User: The target is an SRPBCC domain-containing protein from Bacteroidota.

Target sequence: MKKIKYQVSINAPAAKVYDIMLGLSNKSTYEQWTAIFNPTSSYEGSWDKGSKILFVGVDDKGEKGGMVSRIVENDLNQFISIQHYGMLKGGKEITEGPEVEPWANAFENYVFED

Starting minibinder sequence: NNDAGAVARLTLTVTLEPDIADMMMDLLMRGLLRLRALLNVGTIPPDVDDQELSPDESIEVEVDN

Modelled complex:
Amino acid sequence: MKKIKYQVSINAPAAKVYDIMLGLSNKSTYEQWTAIFNPTSSYEGSWDKGSKILFVGVDDKGEKGGMVSRIVENDLNQFISIQHYGMLKGGKEITEGPEVEPWANAFENYVFED
Amino acid sequence: NNDAGAVARLTLTVTLEPDIADMMMDLLMRGLLRLRALLNVGTIPPDVDDQELSPDESIEVEVDN
Repeated sequence: MKKIKYQVSINAPAAKVYDIMLGLSNKSTYEQWTAIFNPTSSYEGSWDKGSKILFVGVDDKGEKGGMVSRIVENDLNQFISIQHYGMLKGGKEITEGPEVEPWANAFENYVFED
Repeated sequence: NNDAGAVARLTLTVTLEPDIADMMMDLLMRGLLRLRALLNVGTIPPDVDDQELSPDESIEVEVDN
């Protein structure tokens, strides 16, 4: 496993960064910062701890693709941990087998500090 | 506005297979620069992805064998 840590300072309170990043007040703010991944990038599901969430977009073949994920932790305005455990391919969730194996147990964690 | 003094530190940590980790981090870093632009300026300029690392950014890497 490889662990990469990136930090950046943002001229806003941590609560605002959290809200805008997750698109809680307005989902469009999530879609704007994630458009670099895919211009149609969005999410389906909930950010609540224990919830399933899909990170979706239209792939190269014009089909729905993305990541099948779960929220491992959500400490309001402070921390969110996302575990990726599957992928969407042709609108189908694939959570087992060699295609998803490199992504299994992938973690994407964010810390928000004032 | 009062936001001129407010600064948050956002830390992203990605943990996954070495061959995929660099690609995922590169995409997420580009996304977070867009997030920073939204919060700092209110818009995302078209050249935000081409900018050099600024003094307020840092990257640390740890590889487990």

Expert: All structures and binding effects here are computed predictions, not measurements.

User: What does Leu16Ala do in the binder's first strand?

Expert: Leu16 makes a backbone hydrogen bond with target Lys2 and rests against target Ala106. With alanine, predicted affinity increases, and this variant becomes the template for further substitutions. Both contacts survive, while binder Met24 reaches target Ala106 and contacts around target Met1 rearrange. The smaller side chain may let its neighbours settle more comfortably.

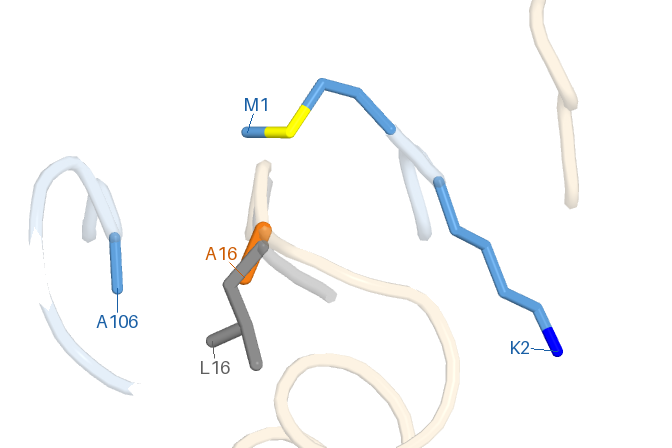
Leu16Ala, with the old side chain gray, the new one orange, and target Met1, Lys2 and Ala106 blue. Throughout, dashed lines are the polar contacts of just the one model drawn; the text counts only contacts that most of the models share.

User: What about Leu39Val with Asn40Arg, in the binder's helix?

Expert: Leu39 sits among target Ile10, Ala12, Lys16, Val17 and Ile20, and Asn40 hydrogen-bonds to the backbone of target Asn11. Predicted binding is about the same, so the template stays. Arginine loses that bond, while valine gives up target Ala12 but adds a backbone hydrogen bond to Lys16. Gains and losses may cancel.

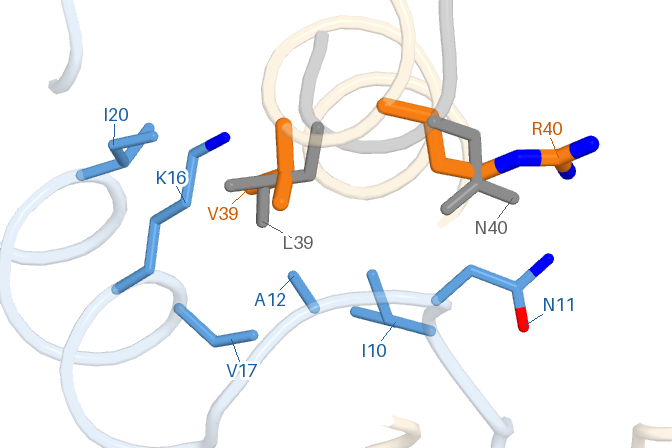
Leu39Val and Asn40Arg beside target Ile10, Asn11, Ala12, Lys16, Val17 and Ile20.

User: And Leu32Ile with Ile59Leu?

Expert: Helix residue Leu32 touches target Tyr6, Trp33 and Tyr110, and Ile59, in the second strand, touches the same Tyr6. The variant ranks level with the template and is set aside. Ile32 keeps only target Tyr6, while Leu59 adds target Ile4, possibly compensating.

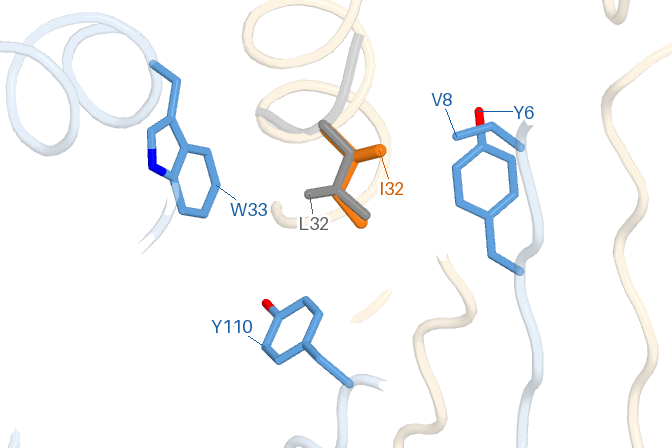
Leu32Ile with target Tyr6, Val8, Trp33 and Tyr110.

User: How do the loop substitutions Val7Ile and Glu17Thr fare?

Expert: Val7 only grazes the target, and Glu17 lies against target Met1. Predicted affinity holds steady, and neither is kept. Both new residues make only glancing contact, and a new salt bridge from binder Arg9 to target Glu113 brings no evident net benefit.

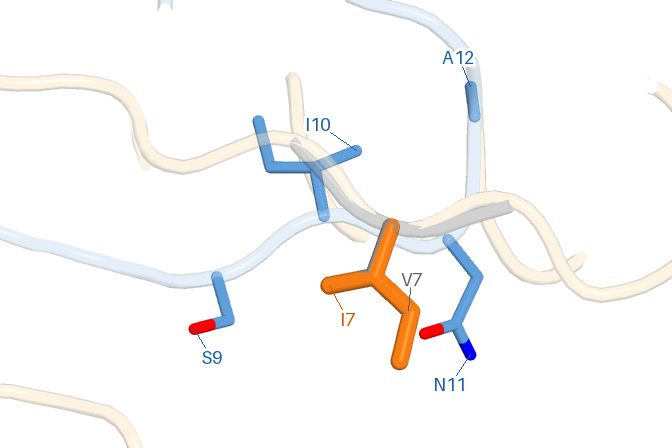
Val7Ile near target Ser9, Ile10, Asn11 and Ala12.

User: What happens with Met29Arg and Asp49Glu?

Expert: Met29, in the helix, leans on target Tyr6, and loop residue Asp49 scarcely reaches target Ile36. Predicted binding is stronger, and both substitutions enter the template. Arg29 still meets Tyr6, and the longer Glu49 now rests against Ile36. Binder Leu12 also gains target Glu108, and binder Arg34 adds a hydrogen bond to the backbone of target Trp33. Arginine can pair well with an aromatic ring, but this variant alone cannot assign the credit.

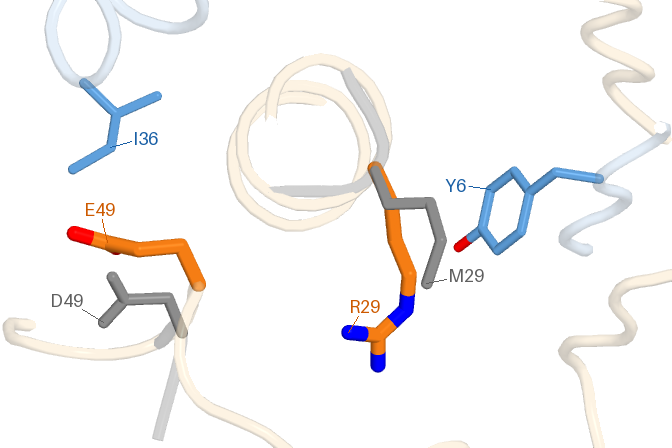
Met29Arg and Asp49Glu with target Tyr6 and Ile36.

User: What about Arg34Lys in the helix?

Expert: Arg34 hydrogen-bonds to the backbone of target Gln32 and Trp33 and lies against Trp33 and Ile36. Predicted affinity falls, so arginine stays. Lysine keeps that packing but makes neither bond, and binder Glu49 loses target Ile36. Positive charge alone seems insufficient, probably because arginine's branched tip can donate to several backbone carbonyls at once.

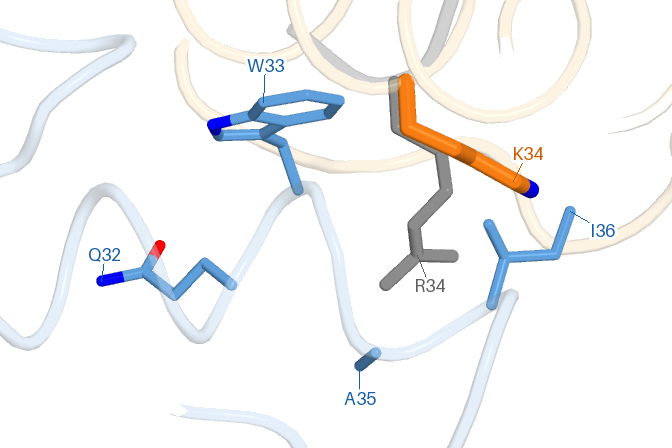
Arg34Lys beside target Gln32, Trp33, Ala35 and Ile36.

User: And Thr11Gln, in the first strand?

Expert: Thr11 touches target Lys5, hydrogen-bonds to Gln7 and pairs with the backbone of Val111. The ranking hardly moves, and the template is unchanged. Glutamine retains only the backbone pairing, while binder Arg9 gains a salt bridge with target Glu113, which may offset the loss.

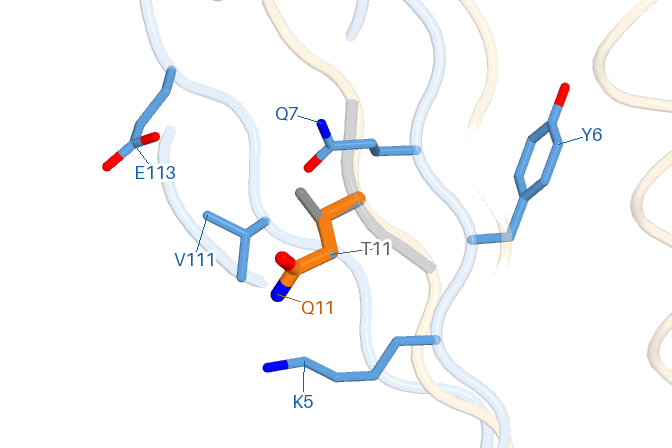
Thr11Gln with target Lys5, Gln7, Val111 and Glu113.

User: What does Ile44His do?

Expert: Ile44 reaches from a loop to target Gln32. The variant is expected to be a weaker binder and is dropped. Histidine finds no lasting contact, and binder Arg34 loses both bonds to the target backbone and its contact with target Ile36. Isoleucine may therefore help hold this region in position.

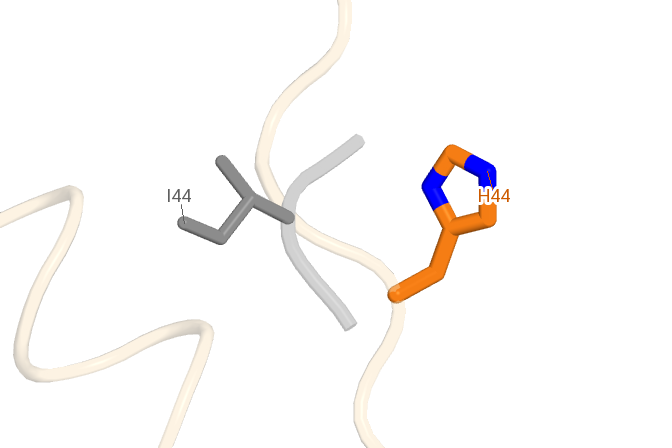
Ile44His, with the old binder overlaid on the new pose and no target residue near enough to draw.

User: How about Val41Glu?

Expert: Val41 is a helix residue without a stable target contact. Predicted affinity is essentially unchanged, and valine remains. Glutamate finds no partner either, which likely explains why the charge is tolerated.

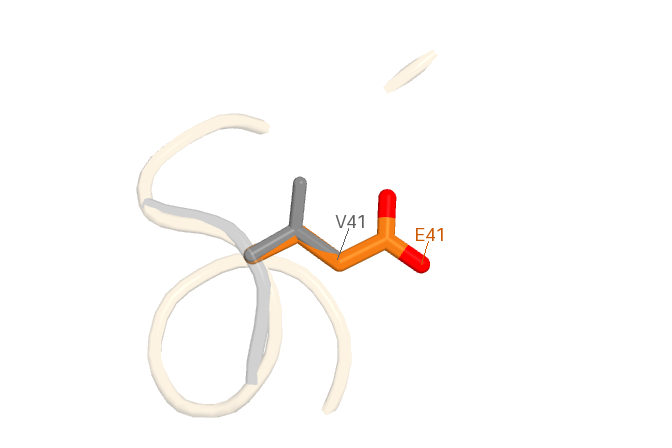
Val41Glu, with no target residue near enough to draw.

User: And Met25Ile?

Expert: From the helix, Met25 touches target Ile4 and Tyr6. This variant ranks about equal and is not adopted. The shorter, branched isoleucine keeps only Ile4, suggesting that reaching Tyr6 from here is dispensable.

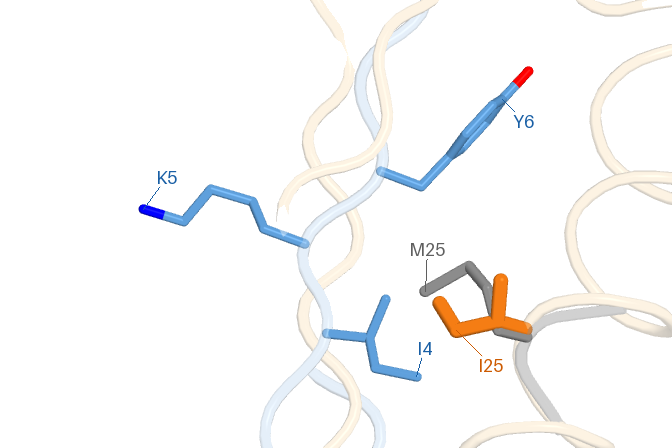
Met25Ile with target Ile4, Lys5 and Tyr6.

User: What about Arg29Met together with Val48Ala?

Expert: Arg29 lies against target Tyr6, while loop residue Val48 has no consistent target partner. Predicted affinity decreases, so the template stands. Methionine still touches Tyr6 and alanine gains no partner, but binder Leu12 loses target Glu108 and binder Leu39 loses target Ala12. Either substitution could be responsible.

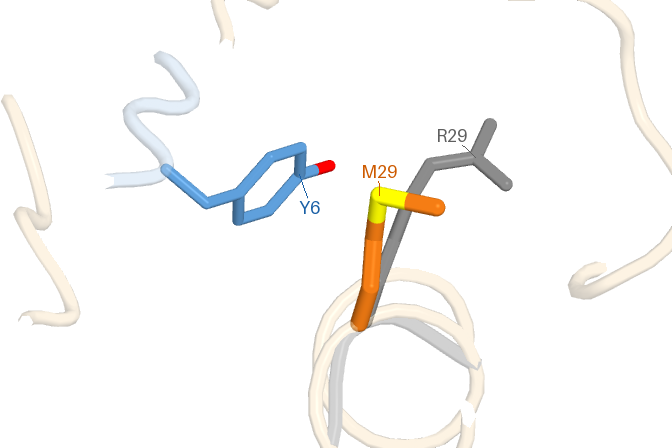
Arg29Met beside target Tyr6.

User: How do Glu17Pro and Glu49Asp fare?

Expert: In the binder's loops, Glu17 touches target Met1 and Pro102, and Glu49 touches target Ile36. The pair ranks lower, and both glutamates stay. Proline keeps only Met1, while aspartate still reaches Ile36. Proline might strain the turn into the helix, or the shorter aspartate might fit less well, but the two effects cannot be separated.

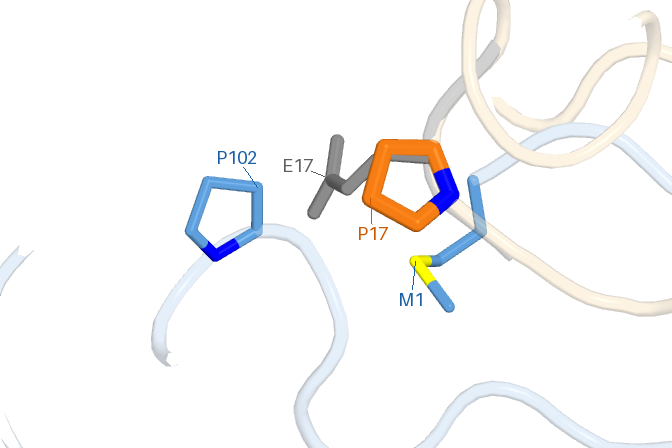
Glu17Pro with target Met1 and Pro102.

User: What does Glu60Ala do in the second strand?

Expert: Glu60 pairs with target Lys5, backbone to backbone. Predicted binding stays much the same, leaving the template as it is. Alanine makes the same bond, so the side chain probably matters little.

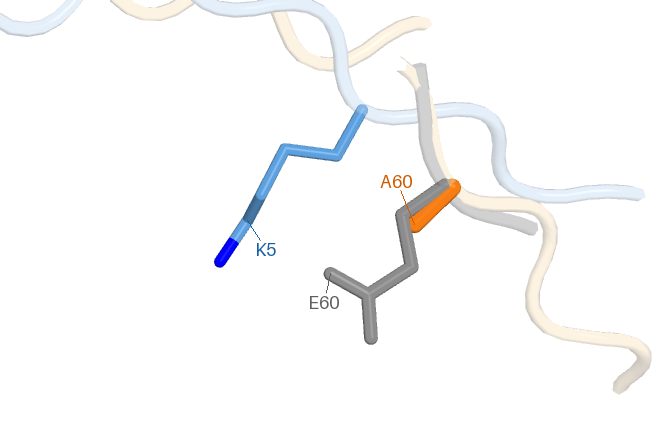
Glu60Ala beside target Lys5.

User: And Thr15Lys with Leu38Tyr?

Expert: Strand residue Thr15 pairs with the backbone of target Phe107, and helix residue Leu38 touches target Thr29 and Gln32. There is no clear change in predicted affinity, and neither is carried forward. Lysine keeps the pairing and adds target Met1, while tyrosine trades target Gln32 for Ile20. Both sites appear to have room for larger residues.

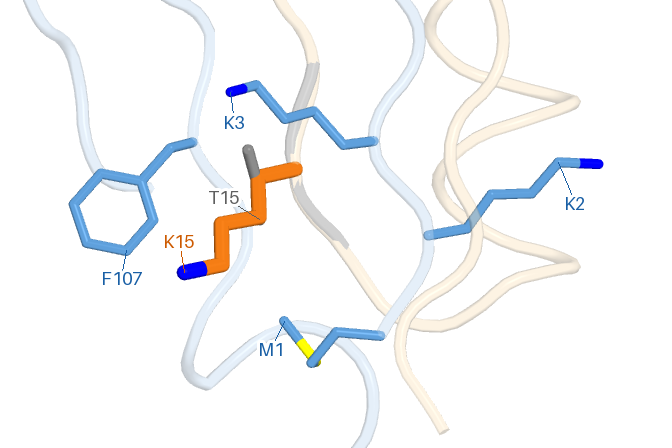
Thr15Lys with target Met1, Lys2, Lys3 and Phe107.

User: What does Arg29Met do alone?

Expert: Arg29's partner is target Tyr6. With methionine, predicted binding is weaker, so arginine is retained. The Tyr6 contact persists, but binder Leu12 again loses target Glu108. This isolates a contribution from Arg29, so Val48Ala is not needed to explain the earlier decrease. Attraction between arginine's charge and the tyrosine ring is plausible, though the contacts do not establish it.

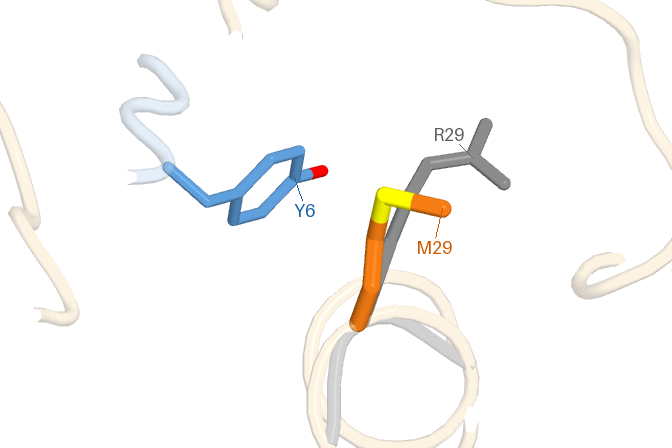
Arg29Met with target Tyr6.

User: And Thr15Lys alone?

Expert: Thr15 contributes its backbone bond to target Phe107. The variant ranks alongside the template and does not replace it. Lysine again preserves the bond and reaches target Met1, a contact that apparently adds little.

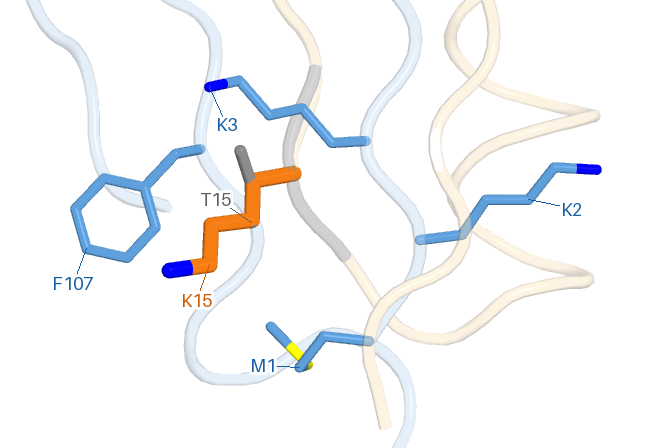
Thr15Lys near target Met1, Lys2, Lys3 and Phe107.

User: Which design ranks highest overall?

Expert: It is the template carrying Leu16Ala, Met29Arg and Asp49Glu. It ranks far higher than the start, and its interface is confidently predicted.

Final sequence: NNDAGAVARLTLTVTAEPDIADMMMDLLRRGLLRLRALLNVGTIPPDVEDQELSPDESIEVEVDN

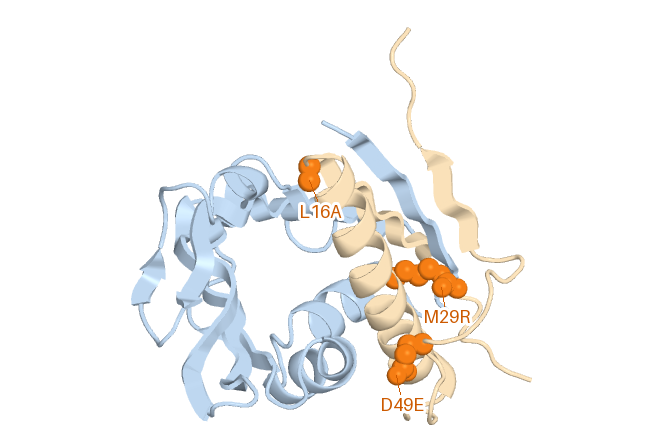
The final complex, with the target pale blue, the binder pale orange, and the side chains from Leu16Ala, Met29Arg and Asp49Glu as orange spheres.

User: What does this target want from a binder?

Expert: The predictions favor two binder strands that pair with the target's backbone, plus a largely hydrophobic helix face. In the first strand, Leu10 and Leu12 meet target aromatics, including Tyr110. Along the helix, Ile20, Met23 and Met24 cover target Trp103, Leu27 and Leu28 meet target Phe37, and Leu32, Leu35 and Leu39 span the target surface around Trp33, Ile20 and Ile10. Most of these roles are inferred from modelled contacts alone.

Single substitutions give the clearest preferences in the binder: a small alanine at 16, arginine at 29 beside target Tyr6, arginine at 34 for bonding to the target backbone, and hydrophobic isoleucine at 44. The predictions disfavor leucine at 16, methionine at 29, lysine at 34, histidine at 44, and proline at 17 combined with aspartate at 49. Binder positions 11, 15, 25, 41 and 60 accept the substitutions tried, with no clear gain in predicted affinity.